# Reshaping a nanobody against a MutT/NUDIX family protein

A phenylalanine on a β-strand marks this site on the target, a MutT/NUDIX family protein. In the starting nanobody, side chains from all three CDRs gathered around its ring. Every structure and binding outcome described here was computed, and none was measured.

Target sequence: MTSKNRAALIIIDDSKILLVHRFKNGEEYYVFPGGGIEEGESVEDAATREAKEETGLDVTISKKIWENKNNDRIEYYFLVDKFSGELATEIGGPEQKTQSADNVYRLEWVVIDKIKDLKLLPEEIKLKLLKNYQSGSLV

Starting nanobody: QVQLQESGGGLVQPGGSLRLSCAASGDISSVRVYGWYRQSPGKQRELVATIFSGTPTNHVYSVKGRFTISRENAKNAWYLQMNSLKPEDTGVYYCHAYFRGGSSSWGQGTQVTVSS

Predicted complex (target, then binder):
Amino acid sequence: MTSKNRAALIIIDDSKILLVHRFKNGEEYYVFPGGGIEEGESVEDAATREAKEETGLDVTISKKIWENKNNDRIEYYFLVDKFSGELATEIGGPEQKTQSADNVYRLEWVVIDKIKDLKLLPEEIKLKLLKNYQSGSLV
Amino acid sequence: QVQLQESGGGLVQPGGSLRLSCAASGDISSVRVYGWYRQSPGKQRELVATIFSGTPTNHVYSVKGRFTISRENAKNAWYLQMNSLKPEDTGVYYCHAYFRGGSSSWGQGTQVTVSS
Repeated sequence: MTSKNRAALIIIDDSKILLVHRFKNGEEYYVFPGGGIEEGESVEDAATREAKEETGLDVTISKKIWENKNNDRIEYYFLVDKFSGELATEIGGPEQKTQSADNVYRLEWVVIDKIKDLKLLPEEIKLKLLKNYQSGSLV
Repeated sequence: QVQLQESGGGLVQPGGSLRLSCAASGDISSVRVYGWYRQSPGKQRELVATIFSGTPTNHVYSVKGRFTISRENAKNAWYLQMNSLKPEDTGVYYCHAYFRGGSSSWGQGTQVTVSS
């Protein structure tokens, strides 16, 4: 199986962003919710599907705001216009069937001003988020 | 470091209940995730339940409605309440903590046996 491109989401509510807080292979870090784009699927459809699968939220995409190259795969970042529904998991919930002793995670609303102090990956997107939020271009 | 010690395991009949306790010695201020895992005979260790440190201490999470995890900061402890136990729940139960940065500690394990 070839490495698939990734669709990830920028979901902001007030001054907070929705992130995945993860403990994996001896590391603590944060990532943006998202996942692999399936064959025959548009990048926008993948973003909407991944939002539902990863977060439980129904989202309306505003636009593709950033891209990040990672070797032979492209990671697309989509700014969410609005969302509804309840987060899929809070603590070890039913959606944890993929979690294991070396891969534990949860969704968190994180105050954007605090992300500079977090290990949020990829670093390039973290920096873009901080810059664009501080300038008001994310709304 | 932080040392973890389980208690509360034992032999119980199907349909019965047990409450496992994990006591932590030392400074738990760096704990980010409180957990319970189990290892059934012949199987790999699997996650049972976790609580992240930012969650209210009275927050309850269940495995298919039968197990409840909780924590008590004042006692440096967290718990697994197991109700409606079935033979398939038999195994060694371990408490676990992830610390800031991703390091972790395991307890020694406590045996739970569900048998008629």

Numbering is sequential along each chain. The phenylalanine, target F23, met binder R32, V33, F52 and Y98. Charged residues flanked it: target E28 paired with binder R32 and hydrogen-bonded to the backbone of binder G101, while target R106 hydrogen-bonded to binder T55. All changes below were made in the binder.

## Trial 1: Y98E + G102F

With Y98E + G102F in CDR3, the model rated the nanobody much less likely to bind than the start. Y98 had rested against target F23 and V104 and hydrogen-bonded to the backbone of target A101, while G102 had grazed target F23 and G26 through E28. The variant could not be placed reliably. A charge on a hydrophobic patch or a ring replacing glycine could each have been responsible.

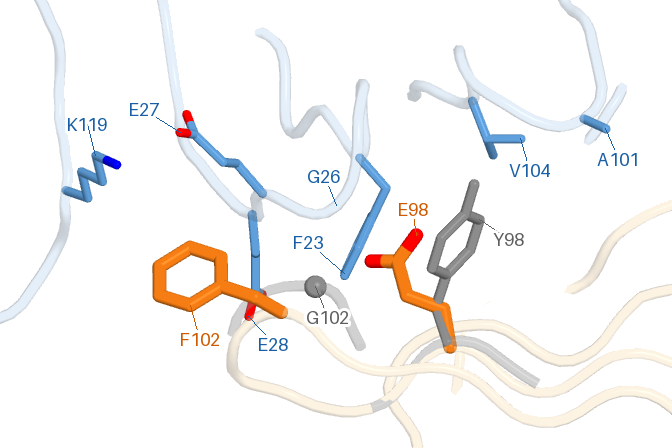
Y98E + G102F laid onto the earlier pose near target F23, E28 and V104, with old side chains gray, new ones orange and target residues blue. Dashes in these pictures mark polar contacts in a single prediction; the text counts only contacts that most of the models share.

## Trial 2: T55K

T55K in CDR2 made predicted binding far less likely. The threonine had hydrogen-bonded to target R106, and the lysine variant found no dependable pose. A positive charge beside that arginine was probably repelled.

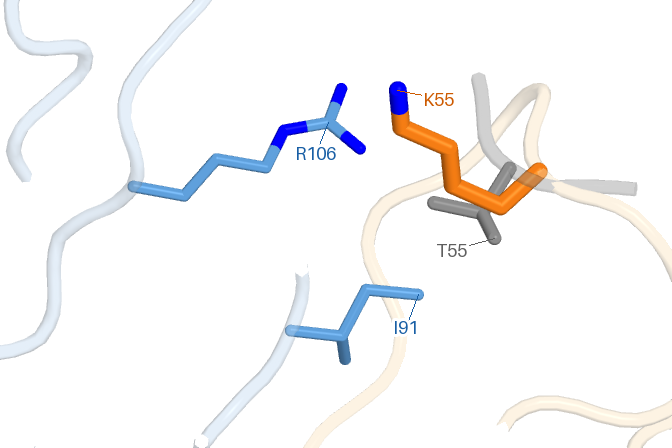
T55K laid onto the earlier pose, with target I91 and R106.

## Trial 3: F52I + R100E

F52I + R100E left the design much less likely to bind, by the model. F52 in CDR2 had spanned target H21, F23 and V104 through R106, whereas R100 in CDR3 only brushed target E28. No trustworthy pose emerged. Isoleucine may have covered too little of that surface, or the glutamate may have repelled target E28.

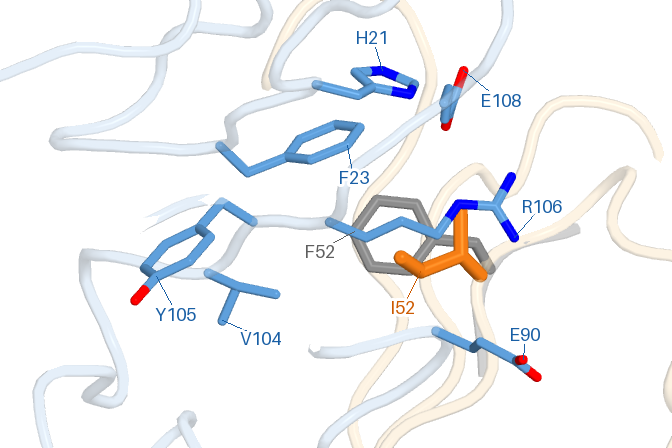
F52I laid onto the earlier pose, among target H21, F23, V104, Y105 and R106.

## Trial 4: Y98F

Y98F sharply lowered the modelled likelihood of binding. Without its hydroxyl, the ring still touched target F23 and A101 but lost the hydrogen bond to the latter and the contact with target V104. The nanobody shifted, and binder G101 lost both bonds to target E28. In this setting, the ring seemed to sit poorly without its polar tether.

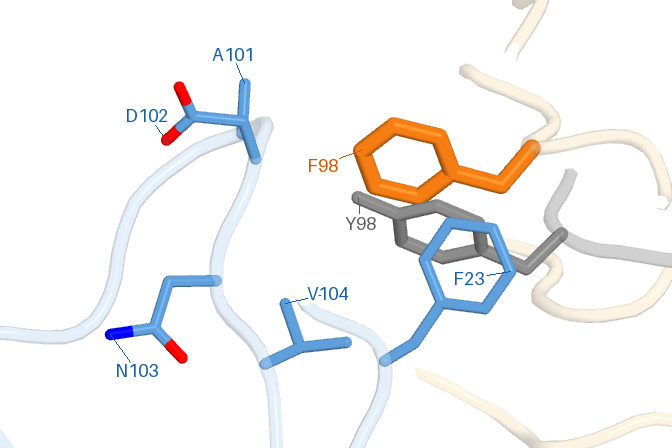
Y98F beside target F23, A101 and V104.

## Trial 5: Y98R + G102R

The model judged Y98R + G102R less likely to bind. R98 kept the tyrosine's links to target F23 and A101, exchanging target V104 for a salt bridge with target D102, while R102 merely skimmed target G26. As the pose moved, binder F52 left target F23 and binder G101 let go of target E28. The new contacts apparently did not repay those losses.

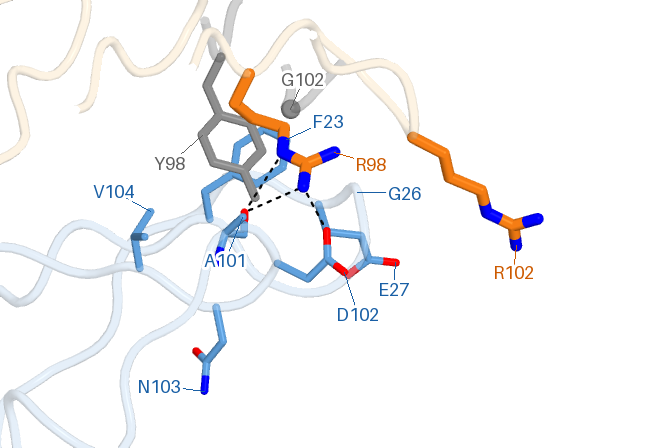
Y98R + G102R with target F23, G26, A101 and D102.

## Trial 6: F52W + N58Q

F52W + N58Q in CDR2 was more likely to bind, by the model, and became the running best. W52 met the same target residues as the phenylalanine, and position 58 had no lasting contact before or after. The larger indole plausibly covered the strand surface more fully, though the changes were not tested separately.

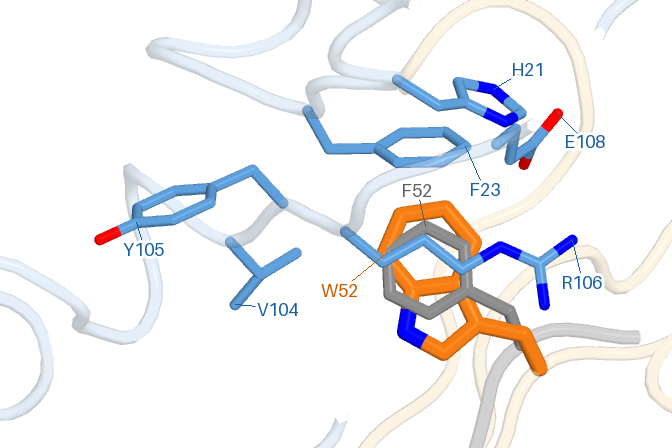
F52W against target H21, F23, V104, Y105 and R106.

## Trial 7: R32G + F99I

Binding became far less likely in the model with R32G + F99I. In CDR1, glycine gave up the salt bridge to target E28 and most of the contact with target F23, and I99 lost the phenylalanine's light touch on both. The pose shifted and binder G101 lost a bond to target E28. Binder R100 paired with that glutamate instead, but seemingly could not replace an arginine that supplied both charge and packing.

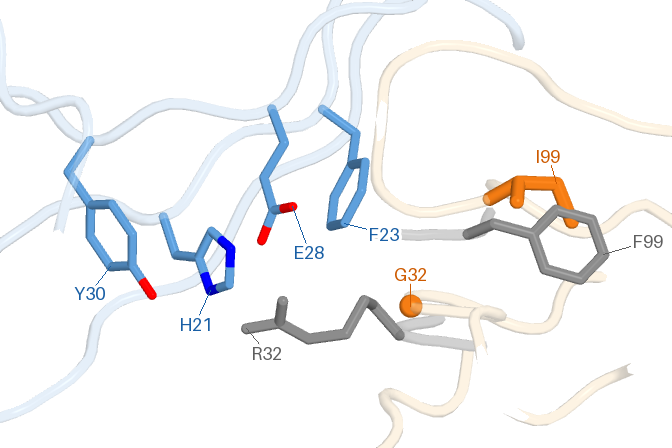
R32G + F99I near target F23 and E28.

## Trial 8: T50V + F99Y + G102S

T50V + F99Y + G102S came out less likely to bind in the prediction. V50 in CDR2 reached target V104, Y99 stayed as marginal as F99, and S102 added a hydrogen bond to the backbone of target E28. However, the nanobody moved and its framework W106 left target A101, which may have outweighed the additions.

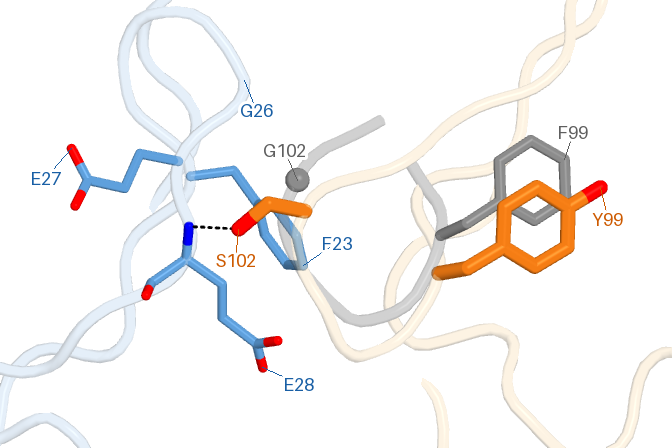
G102S + F99Y with target F23, G26, E27 and E28.

## Trial 9: G102D

By the model, G102D made the nanobody much less likely to bind. Where glycine had barely made contact, aspartate pressed on target E27 and hydrogen-bonded to the backbone of target E28, bringing like charges together. The pose shifted and binder G101 lost a bond to target E28. Repulsion probably compounded the difficulty of fitting a side chain here.

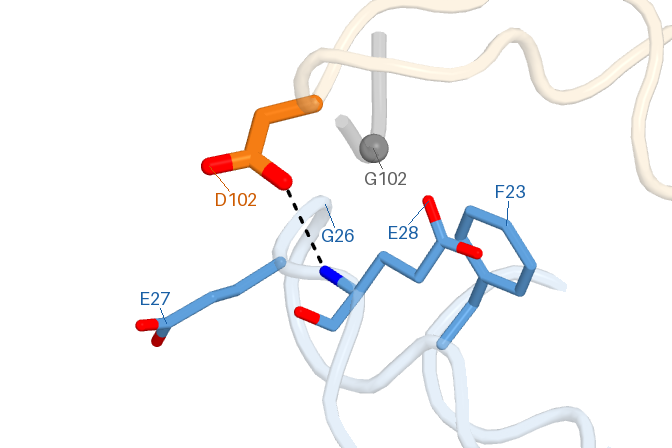
G102D next to target E27 and E28.

## Trial 10: Y98I

Y98I raised the predicted likelihood of binding and joined W52 and Q58 in the running best. Isoleucine kept the packing on target F23 and V104, and binder Y61 gained contact with target Q99. The hydrogen bond to target A101 disappeared, so it was dispensable despite the result for Y98F. A compact, branched side chain may have fitted this patch without needing a tether.

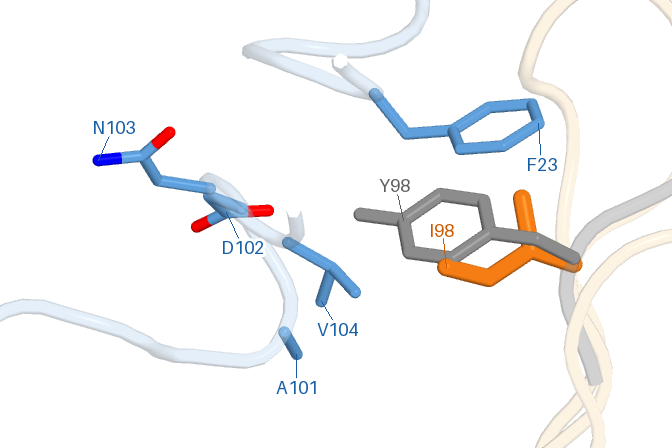
Y98I with target F23, A101 and V104.

## Trial 11: T55P + H59N + G102S

The model found T55P + H59N + G102S less likely to bind than the running best. P55 lost the threonine's hydrogen bond to target R106, although neighboring backbone groups picked up that arginine. N59 lost the histidine's bond to the backbone of target T89. S102 settled against target G26 through E28, while binder G101 lost a bond to target E28. Any of these exchanges could have been costly.

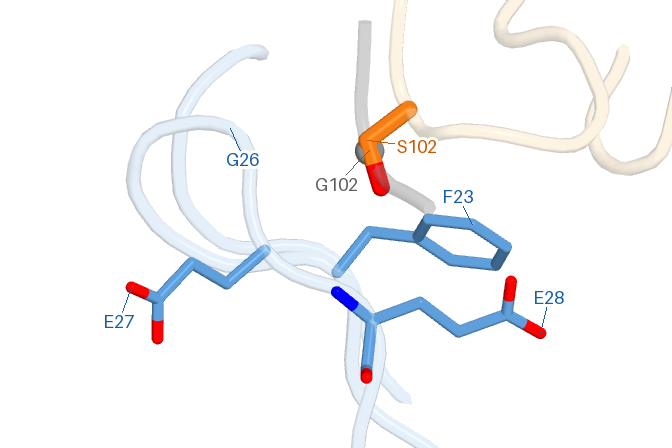
G102S alongside target G26, E27 and E28.

## Trial 12: G54D + T55G + P56L

G54D + T55G + P56L made binding more likely by the model, and all three entered the running best. Position 54, previously out of steady contact, formed a salt bridge with target R106. G55 gave up the threonine's hydrogen bond, and L56 just reached the arginine. Elsewhere, binder L47 and Q58 gained target I91, and binder V33 met target V104 as binder W52 left it. Charge pairing is an attractive explanation, but glycine's flexibility and the repacking may have contributed.

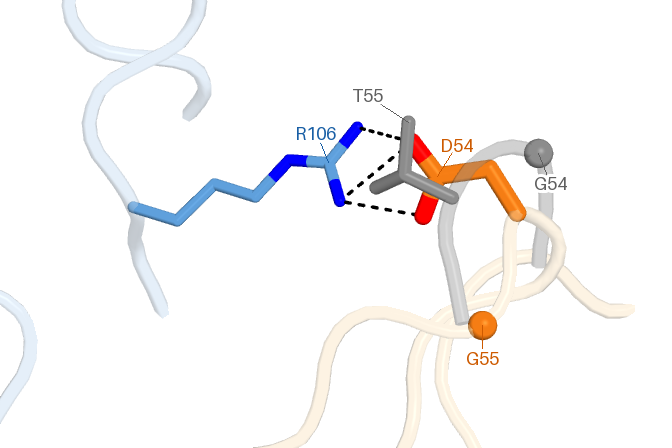
G54D + T55G beside target R106.

## Trial 13: R32H + L56I

With R32H + L56I, the design was predicted to be less likely to bind. Histidine kept the contact with target F23 but not the salt bridge to target E28, and binder V33 lost target V104. I56 remained as peripheral as leucine, making the missing ion pair the likelier cause.

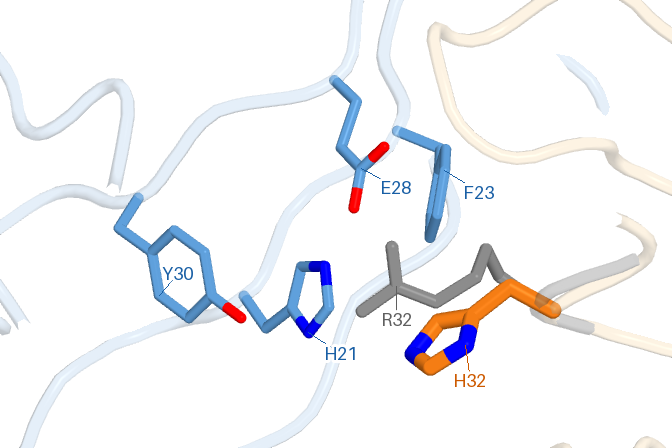
R32H near target F23 and E28.

## Trial 14: I98F + R100A

I98F + R100A left the modelled likelihood of binding about the same, and neither was kept. F98 packed on target F23 and V104 as isoleucine had, and position 100 still only brushed target E28. Unlike in trial 4, phenylalanine held the pose, suggesting that its fit depended on the surrounding residues.

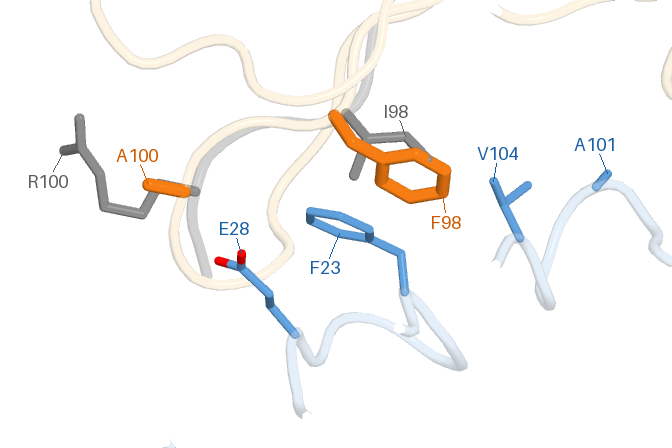
I98F + R100A with target F23, E28 and V104.

## Trial 15: R100I + G102V

R100I + G102V reduced the computed likelihood of binding. I100 lost the arginine's faint contact with target E28, and V102 packed on target F23 and G26 through E28. Binder G101 again lost a bond to target E28, and binder V33 left target V104, hinting that the added bulk disturbed the loop's fit.

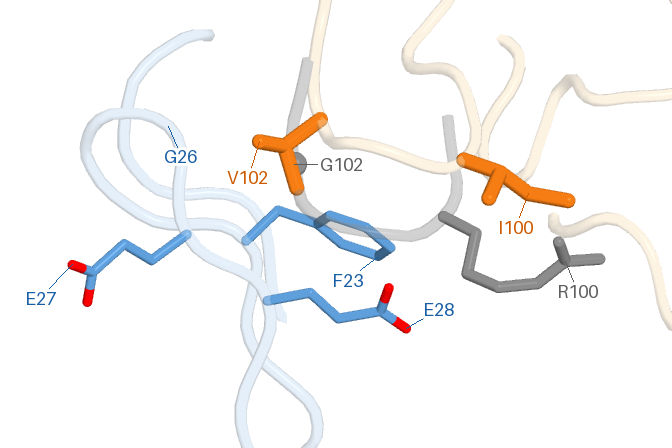
G102V + R100I with target F23, G26, E27 and E28.

## The resulting design

The overall best came from trial 12 and carried F52W + G54D + T55G + P56L + N58Q + Y98I. By the model, it was far more likely to bind than the start, with a confidently predicted interface.

Final nanobody: QVQLQESGGGLVQPGGSLRLSCAASGDISSVRVYGWYRQSPGKQRELVATIWSDGLTQHVYSVKGRFTISRENAKNAWYLQMNSLKPEDTGVYYCHAIFRGGSSSWGQGTQVTVSS

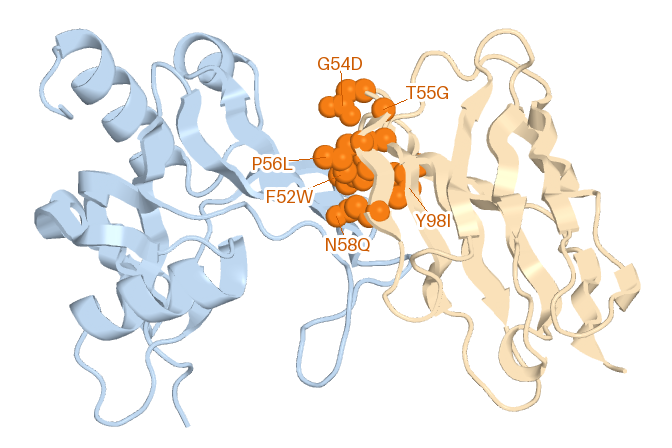
The whole final complex, with the target pale blue, the binder pale orange and side chains that differ from the start as orange spheres.

## What this target wants

The predictions favored hydrophobic cover around target F23: a large aromatic at binder position 52, valine at 33 and a nonpolar side chain at 98, where isoleucine was the best supported. They also favored opposite charges on the flanks, with binder R32 facing target E28 and binder D54 facing target R106. The framework completed the modelled interface, with binder L47 and V60 on target I91, binder Y37 and W106 on target A101, and binder K64 paired with target E90.

The predictions argued against like charges near target E28 or R106, and against charged residues at binder position 98. They favored preserving the backbone bonds from binder G101 to target E28 and leaving binder position 102 as glycine. Every variant with a side chain there was modelled as less likely to bind, even when it added contacts, although only aspartate was tested alone.